Biochemist: This site on the DUF3052 domain-containing protein is crowded with carboxylates, which are costly to strip of water. How does an 89-residue helical minibinder get a grip on it?

The target is: MSATADHAEERTNPAARLGFEPGQVVQEIGYDDDVEQELREDIEAVIGQELVDEDYDDVADVVVLWFRDEDGDLTDALVDAIGLIEEGGQIWLMTPKTGRDGYIEPSDINEAAQTAGLSQTRSINAGKDWVGSRLVSPKAGKPKR

The starting binder is: MVDYENMSKEERRKLKQKLFDKMYRLIGPELFREVMEKGKEAKEEDPEFEADYINDVIEIFENKGKTPEEYYKMFIEAIEEQMAARRRQ

Backbone model:
Amino acid sequence: MSATADHAEERTNPAARLGFEPGQVVQEIGYDDDVEQELREDIEAVIGQELVDEDYDDVADVVVLWFRDEDGDLTDALVDAIGLIEEGGQIWLMTPKTGRDGYIEPSDINEAAQTAGLSQTRSINAGKDWVGSRLVSPKAGKPKR
Amino acid sequence: MVDYENMSKEERRKLKQKLFDKMYRLIGPELFREVMEKGKEAKEEDPEFEADYINDVIEIFENKGKTPEEYYKMFIEAIEEQMAARRRQ
């Protein structure tokens, strides 16, 4: 409840509270004109560099995946994202809120994550139109490469 | 000027990422949301709107030294002019 504590917490970057850290490489998949731009800028401010795009050809610490129902098969997208992260890395899956175009039922998100071999550890409000789901590999704890 | 209609979906998304990042930084979150909502309405009315608007945005960026409100008005006016022209045909 940092927004109600005092003015010092008002200045704290929300992306830091989500666990983004200076120096991380964060790859963004599924950008389009509907994304939550303020969150993207907050993440960049914390990590100290721009998000890398789909052309990035090395492993990332985190993948931010913007995914709408019309984008295709969620399970396939999550499997692809696993191939982009370092072992022990994480995926932030961003999906539209209830009532928005491209909405995906939570049960479908859970099913896709389980099928891809991922565990959901958090669900957060990622802006006016988006929900964020933090997904991690069960093999967490191996050294990053 | 870019040839947006001949770009792949991936190329269009990458171009939009760069242009809209810049727009956001120029006009801030509240004005940016207003521009994007108006552009969404225009694109829903006529999907071909986007190709012309993207080039208008590129041209607007060539205008230096504007305030956030001045850039906002330029983006909004570009959308409104495109919508008005299409409705008259």
């Amino acid at each position: 409840m940092s927004a109600t504590a005092d003015h010092a917490e008002e200045r704290t970057n929300p992306a830091a509270r989500l666990g983004f850290e200076p120096g991380q490489v964060v790859q963004e998949i599924g950008y389009d004109d509907d994304v939550e731009q303020e969150l993207r800028e907050d993440i960049e401010a914390v990590i100290g560099q721009e998000l890398v795009d789909e052309d990035y050809d090395d492993v990332a610490d985190v993948v931010v995946l913007w995914f709408r129902d019309e984008d295709g098969d969620l399970t396939d997208a999550l499997v692809d994202a696993i191939g982009l992260i370092e072992e022990g890395g994480q995926i932030w899956l961003m999906t539209p809120k209830t009532g928005r175009d491209g909405y995906i039922e939570p049960s479908d998100i859970n099913e896709a994550a389980q099928t891809a071999g991922l565990s959901q550890t958090r669900s957060i409000n990622a802006g006016k139109d988006w929900v964020g789901s933090r997904l991690v590999s069960p093999k967490a704890g191996k050294p990053k490469r | 000027m870019v040839d947006y209609e001949n770009m792949s979906k991936e190329e269009r998304r990458k171009l939009k990422q760069k242009l809209f990042d810049k727009m956001y930084r120029l006009i801030g979150p509240e004005l940016f949301r207003e521009v994007m909502e108006k552009g969404k309405e225009a694109k829903e009315e006529d999907p071909e709107f986007e190709a012309d608007y993207i080039n208008d945005v590129i041209e607007i960026f060539e205008n230096k030294g504007k305030t956030p409100e001045e850039y906002y008005k330029m983006f909004i006016e570009a959308i409104e002019e495109q919508m008005a022209a299409r409705r008259r045909q």

Structural biologist: Every structure and outcome here is a computed prediction, untested by experiment. Substitutions are always in the binder, and the residues they contact are the target's.

Biochemist: Binder Tyr24, in helix 1, rests against target Gln37 and Glu41. Is Tyr24Arg expected to keep, gain or lose binding?

Structural biologist: It is predicted to gain a great deal, and becomes the reference for comparison. Arg24 forms a salt bridge with Glu44, which apparently outweighs having target Arg40 nearby.

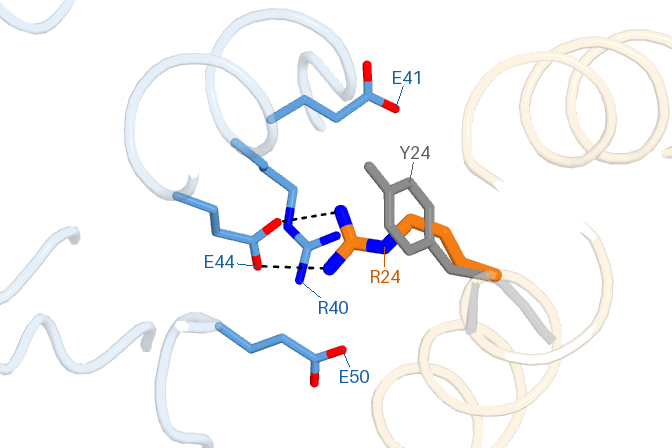
Tyr24Arg near target Arg40, Glu41 and Glu44, with the old side chain overlaid in gray, the new in orange and target residues in blue. Each close-up shows one of several predicted models, with close polar atoms joined by dashes; some don't hold up in repeat predictions, and the text doesn't count them.

Biochemist: Met36, in helix 2, touches target Asp33. Does Met36Trp bind better?

Structural biologist: Yes, predicted binding rises, and we keep it. The indole reaches Val35 and Gln37 as well as Asp33, so broader packing probably explains the gain.

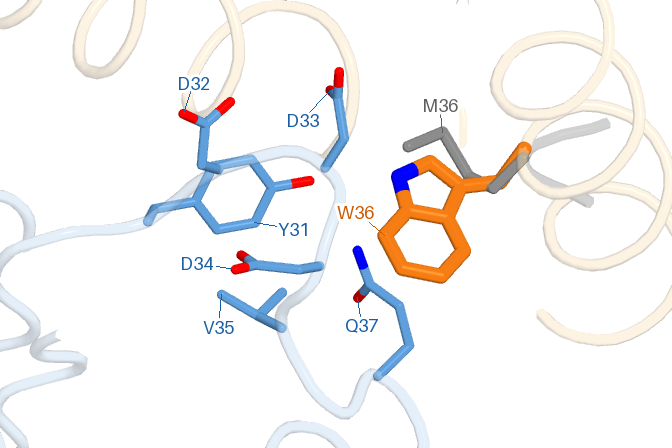
Met36Trp beside target Asp33, Val35 and Gln37.

Biochemist: Arg25, in helix 1, now lies against target Glu50 in a salt bridge. Does Arg25Tyr weaken the interaction?

Structural biologist: Yes, sharply, in the prediction. Tyr25 finds no lasting partner. Binder Arg24 picks up contact with Glu41, but that seems poor compensation for a lost ion pair.

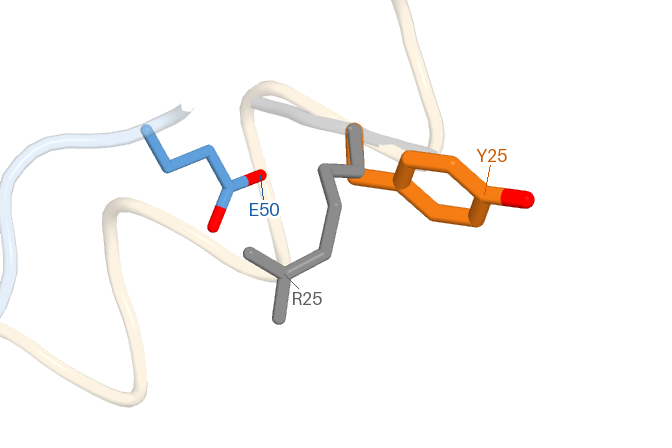
Arg25Tyr with target Glu50.

Biochemist: Arg24 pairs with Glu44, Pro29 in helix 2 grazes Glu41, and Trp36 covers Asp33, Val35 and Gln37. What is expected of Arg24Lys, Pro29Gln and Trp36Ile together?

Structural biologist: A large predicted loss. Lys24 keeps the bridge and Gln29 leans on Glu41, but Ile36 loses steady contact. I suspect the missing indole, though no substitution is isolated.

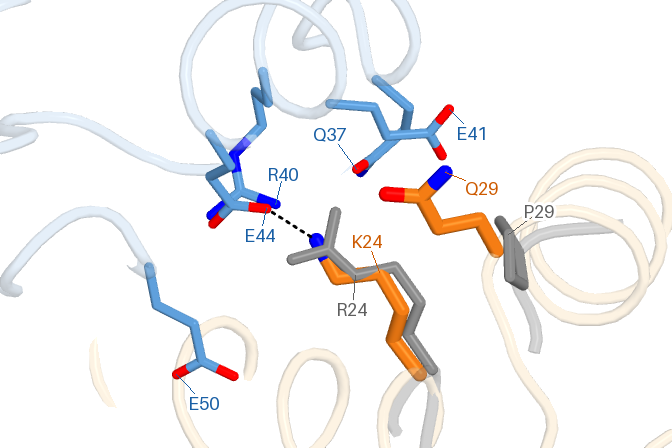
Arg24Lys and Pro29Gln near target Arg40, Glu41 and Glu44.

Biochemist: Glu10 in helix 1 has no stable partner, Lys40 in helix 2 brushes Asp33, and Trp36 covers its patch. Does combining Glu10Lys, Trp36Met and Lys40Gln improve binding?

Structural biologist: No, modelled binding is worse. Lys10 bridges to Glu54, while Met36 and Gln40 only skim Asp33. The added ion pair apparently cannot replace the tryptophan's packing.

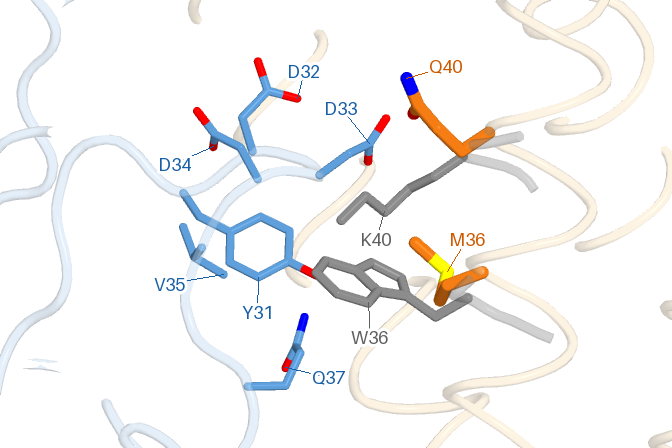
Trp36Met and Lys40Gln near target Asp33, Val35 and Gln37.

Biochemist: Arg33, in helix 2, pairs with target Glu41. Does Arg33Tyr weaken the interaction?

Structural biologist: Yes, the predicted loss is severe. No reliable pose emerges, so I can only infer that the salt bridge matters.

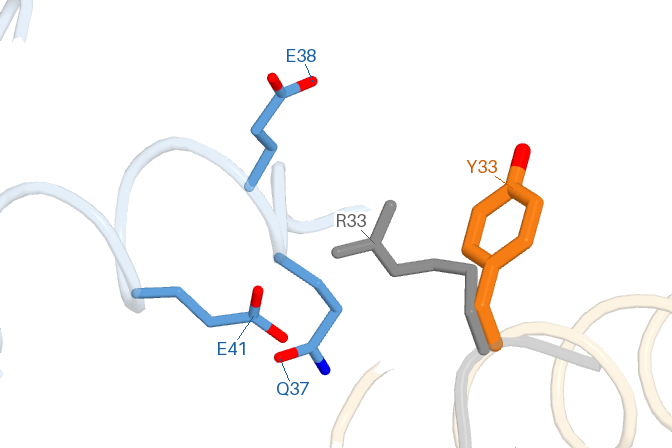
Arg33Tyr overlaid on the reference pose, near target Glu38 and Glu41.

Biochemist: Arg24 bridges to Glu44 but sits near target Arg40. Should Arg24Leu keep, gain or lose binding?

Structural biologist: It is expected to lose heavily, and cannot be placed with confidence. Leucine avoids charge repulsion but cannot pair with Glu44, presumably the more important effect.

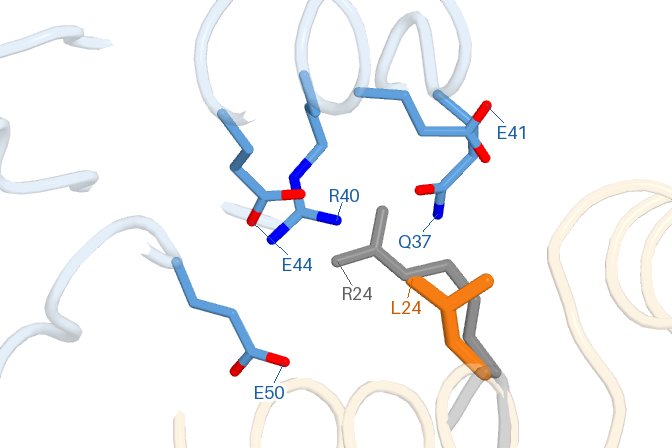
Arg24Leu overlaid on the reference pose, near target Arg40 and Glu44.

Biochemist: In helix 1, Glu10 remains unpartnered, Gln17 hydrogen-bonds to Glu28 and touches Tyr31 and Asp53, and Asp21 pairs with Arg40. Does the Glu10Lys, Gln17Arg, Asp21Glu mutant bind better?

Structural biologist: Yes, computed binding improves, and all three enter the reference. Arg17 retains the packing, forms a salt bridge with Glu28 and hydrogen-bonds to the Leu51 backbone. Glu21 still pairs with Arg40, although near Glu44 and Glu50, and Lys10 hardly reaches Glu54. Binder Lys18 loses a bridge to Asp53. This mutant alone cannot apportion the credit.

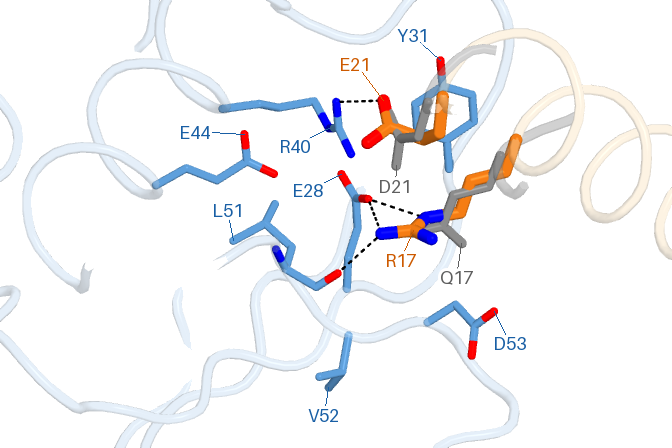
Gln17Arg and Asp21Glu among target Glu28, Tyr31, Arg40 and Leu51.

Biochemist: So Arg17 engages Glu28, Tyr31, Leu51 and Asp53. Does Arg17Val weaken the interaction?

Structural biologist: Yes, greatly in the prediction, which gives no trustworthy pose. Valine is probably too short for the packing, and its side chain offers no hydrogen bonds.

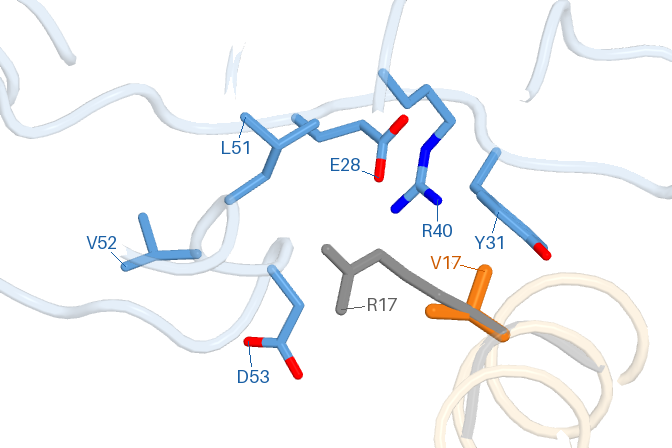
Arg17Val overlaid on the reference pose, near target Glu28 and Tyr31.

Biochemist: Starting from those same contacts, does the reversion Arg17Gln keep, gain or lose binding?

Structural biologist: It is predicted to lose a lot. Gln17 still hydrogen-bonds to Glu28 and meets Tyr31 and Asp53, but lacks the charge and the backbone bond. That points to Arg17 as the likely source of the triple mutant's gain.

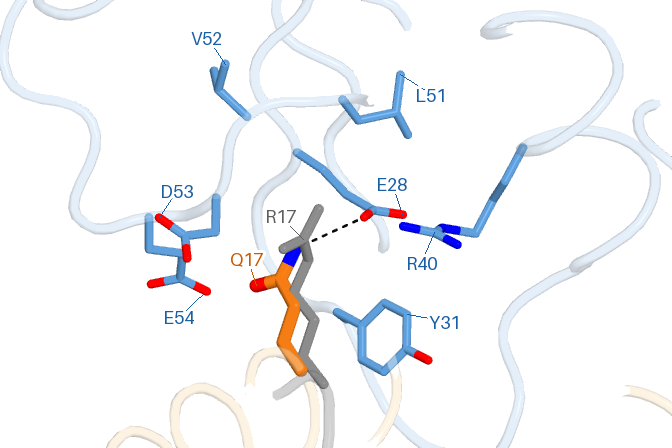
Arg17Gln with target Glu28, Tyr31, Leu51 and Asp53.

Biochemist: Arg17Asp reverses the charge that pairs with Glu28 and lies near target Arg40. Is binding better?

Structural biologist: No, it is computed to be far worse, with no dependable placement. A carboxylate would plausibly be repelled by Glu28 and Asp53.

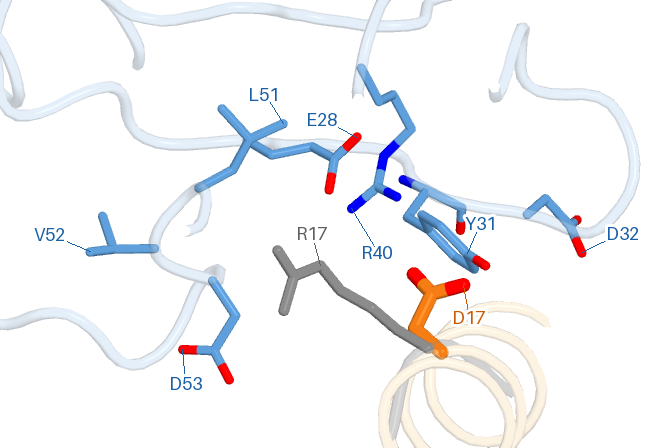
Arg17Asp overlaid on the reference pose, near target Glu28, Arg40 and Asp53.

Biochemist: Lys14 in helix 1 pairs with Asp55, Arg24 with Glu44, and Phe32 in helix 2 rests on Gln37. Do Lys14Arg, Arg24Ala and Phe32Asp together weaken the interaction?

Structural biologist: Yes, the modelled interaction weakens. Arg14 keeps its bridge, Ala24 holds nothing, and Asp32 hydrogen-bonds to Gln37 but approaches Glu41. The lost bridge and new repulsion could both contribute. The contacts don't clearly explain why this fares less badly than Arg24Leu.

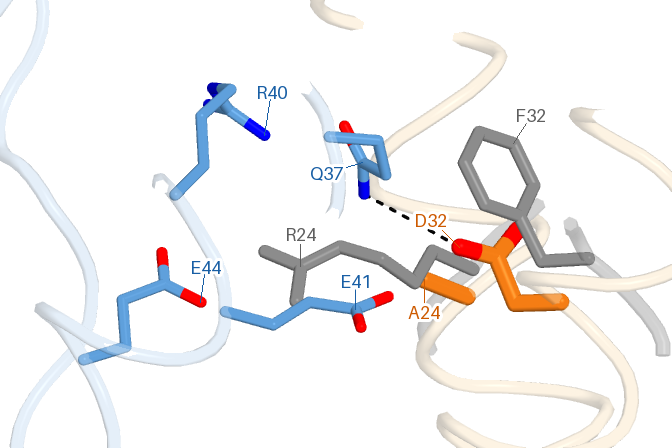
Phe32Asp and Arg24Ala near target Gln37, Glu41 and Glu44.

Biochemist: Lys9 in helix 1 skims Glu70 and Asp71, Arg17 holds its network around Glu28, and Lys43 in helix 2 bridges to Asp33. How should Lys9Leu, Arg17Leu and Lys43Asn fare together?

Structural biologist: They are expected to lose binding. Leu9 grazes Asp32, Leu17 retains only Tyr31, and Asn43 hydrogen-bonds to Asp33. Losing both salt bridges is a plausible cause, even though binder Lys40 gains one with Asp129.

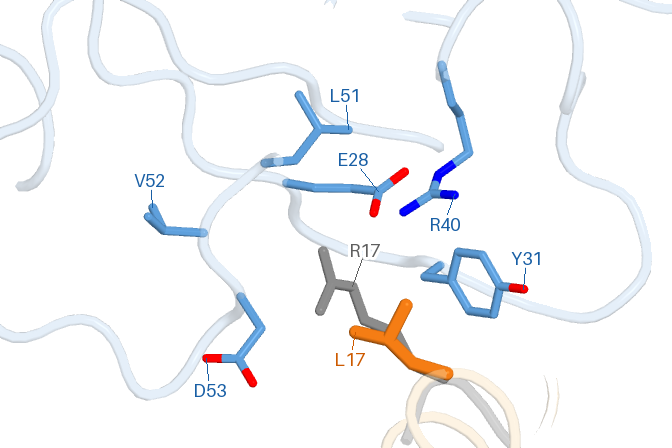
Arg17Leu with target Glu28, Tyr31 and Asp53.

Biochemist: Lys14, Arg25 and Arg33 pair with target Asp55, Glu50 and Glu41, respectively. Does the Lys14Phe, Arg25Met, Arg33Lys mutant bind better?

Structural biologist: No, predicted binding falls steeply. Phe14 merely lies against Asp55, Met25 has no persistent contact, and Lys33 switches to Glu38. Removing charges probably hurts, but the switch may too.

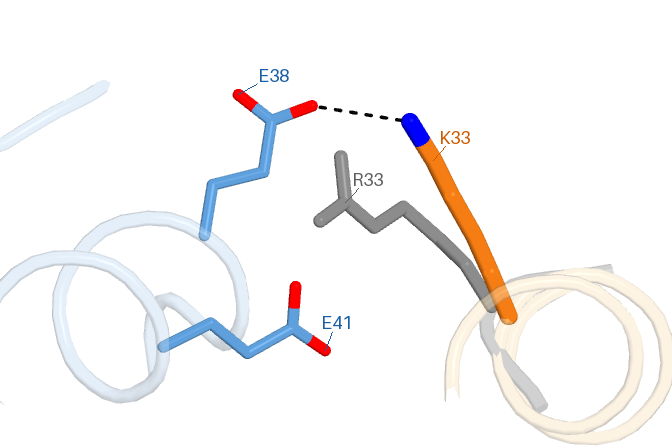
Arg33Lys with target Glu38 and Glu41.

Biochemist: Arg17Phe puts a ring where arginine meets Glu28, Tyr31, Leu51 and Asp53. Does that weaken the interaction?

Structural biologist: Yes, it is predicted to, though less than valine, glutamine or aspartate. Phe17 stays against Tyr31 and Asp53 without the polar bonds. A large nonpolar side chain may partly compensate, which would also fit the leucine mutant.

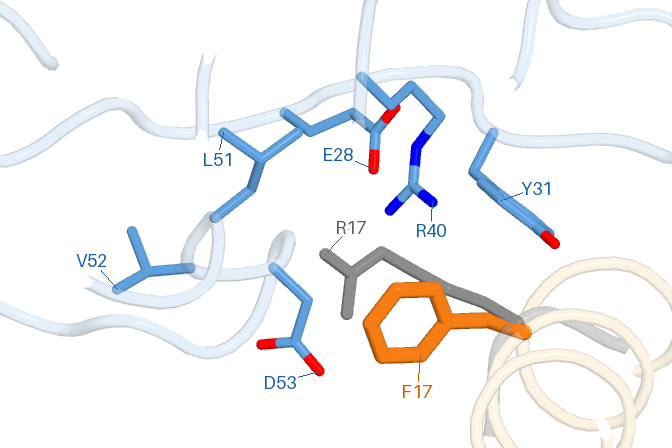
Arg17Phe with target Glu28, Tyr31 and Asp53.

Biochemist: Glu21 pairs with target Arg40, close to Glu44 and Glu50. Does Glu21Thr keep, gain or lose binding?

Structural biologist: The prediction is a loss. Thr21 only brushes Glu50, and binder Phe20 and Trp36 both lose contact with Tyr31. The Arg40 bridge seems worth its acidic surroundings.

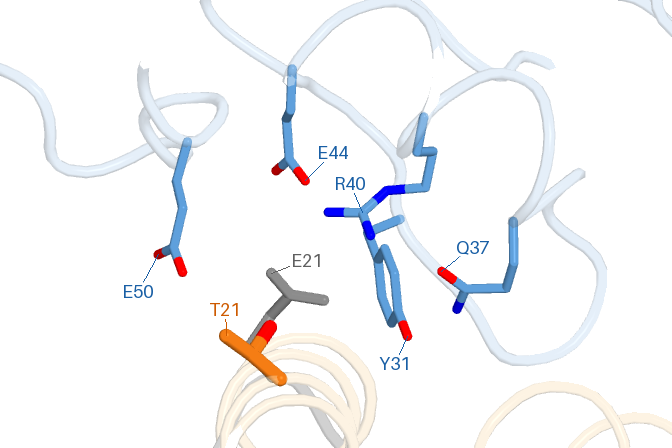
Glu21Thr near target Arg40, Glu44 and Glu50.

Biochemist: Which design comes out best overall?

Structural biologist: The reference carrying Glu10Lys, Gln17Arg, Asp21Glu, Tyr24Arg and Met36Trp. It is predicted to bind far better than the start, with a confidently modelled interface.

Its sequence is: MVDYENMSKKERRKLKRKLFEKMRRLIGPELFREVWEKGKEAKEEDPEFEADYINDVIEIFENKGKTPEEYYKMFIEAIEEQMAARRRQ

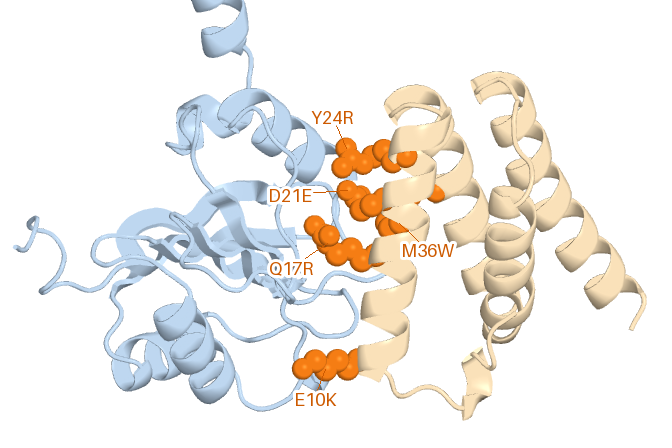
The final complex, with the target pale blue, the binder pale orange and the substituted side chains as orange spheres.

Biochemist: What does this target want from a binder?

Structural biologist: The predictions favor long, positive side chains placed against particular carboxylates. Single substitutions support binder Arg17 at target Glu28 and the Leu51 backbone, Arg24 at Glu44, Arg25 at Glu50, and Arg33 at Glu41. They also support an acid at binder position 21, facing target Arg40, and a broad aromatic at 36, spanning Tyr31, Asp33, Val35 and Gln37.

Binder Arg13, Lys14, Lys16 and Lys43 add salt bridges, and Phe20 and Phe32 add packing, though none is tested alone. Lys10 is carried along without clear evidence of benefit. The predictions argue against trading paired charges for neutral side chains, shrinking Trp36, or putting a short or acidic residue at position 17.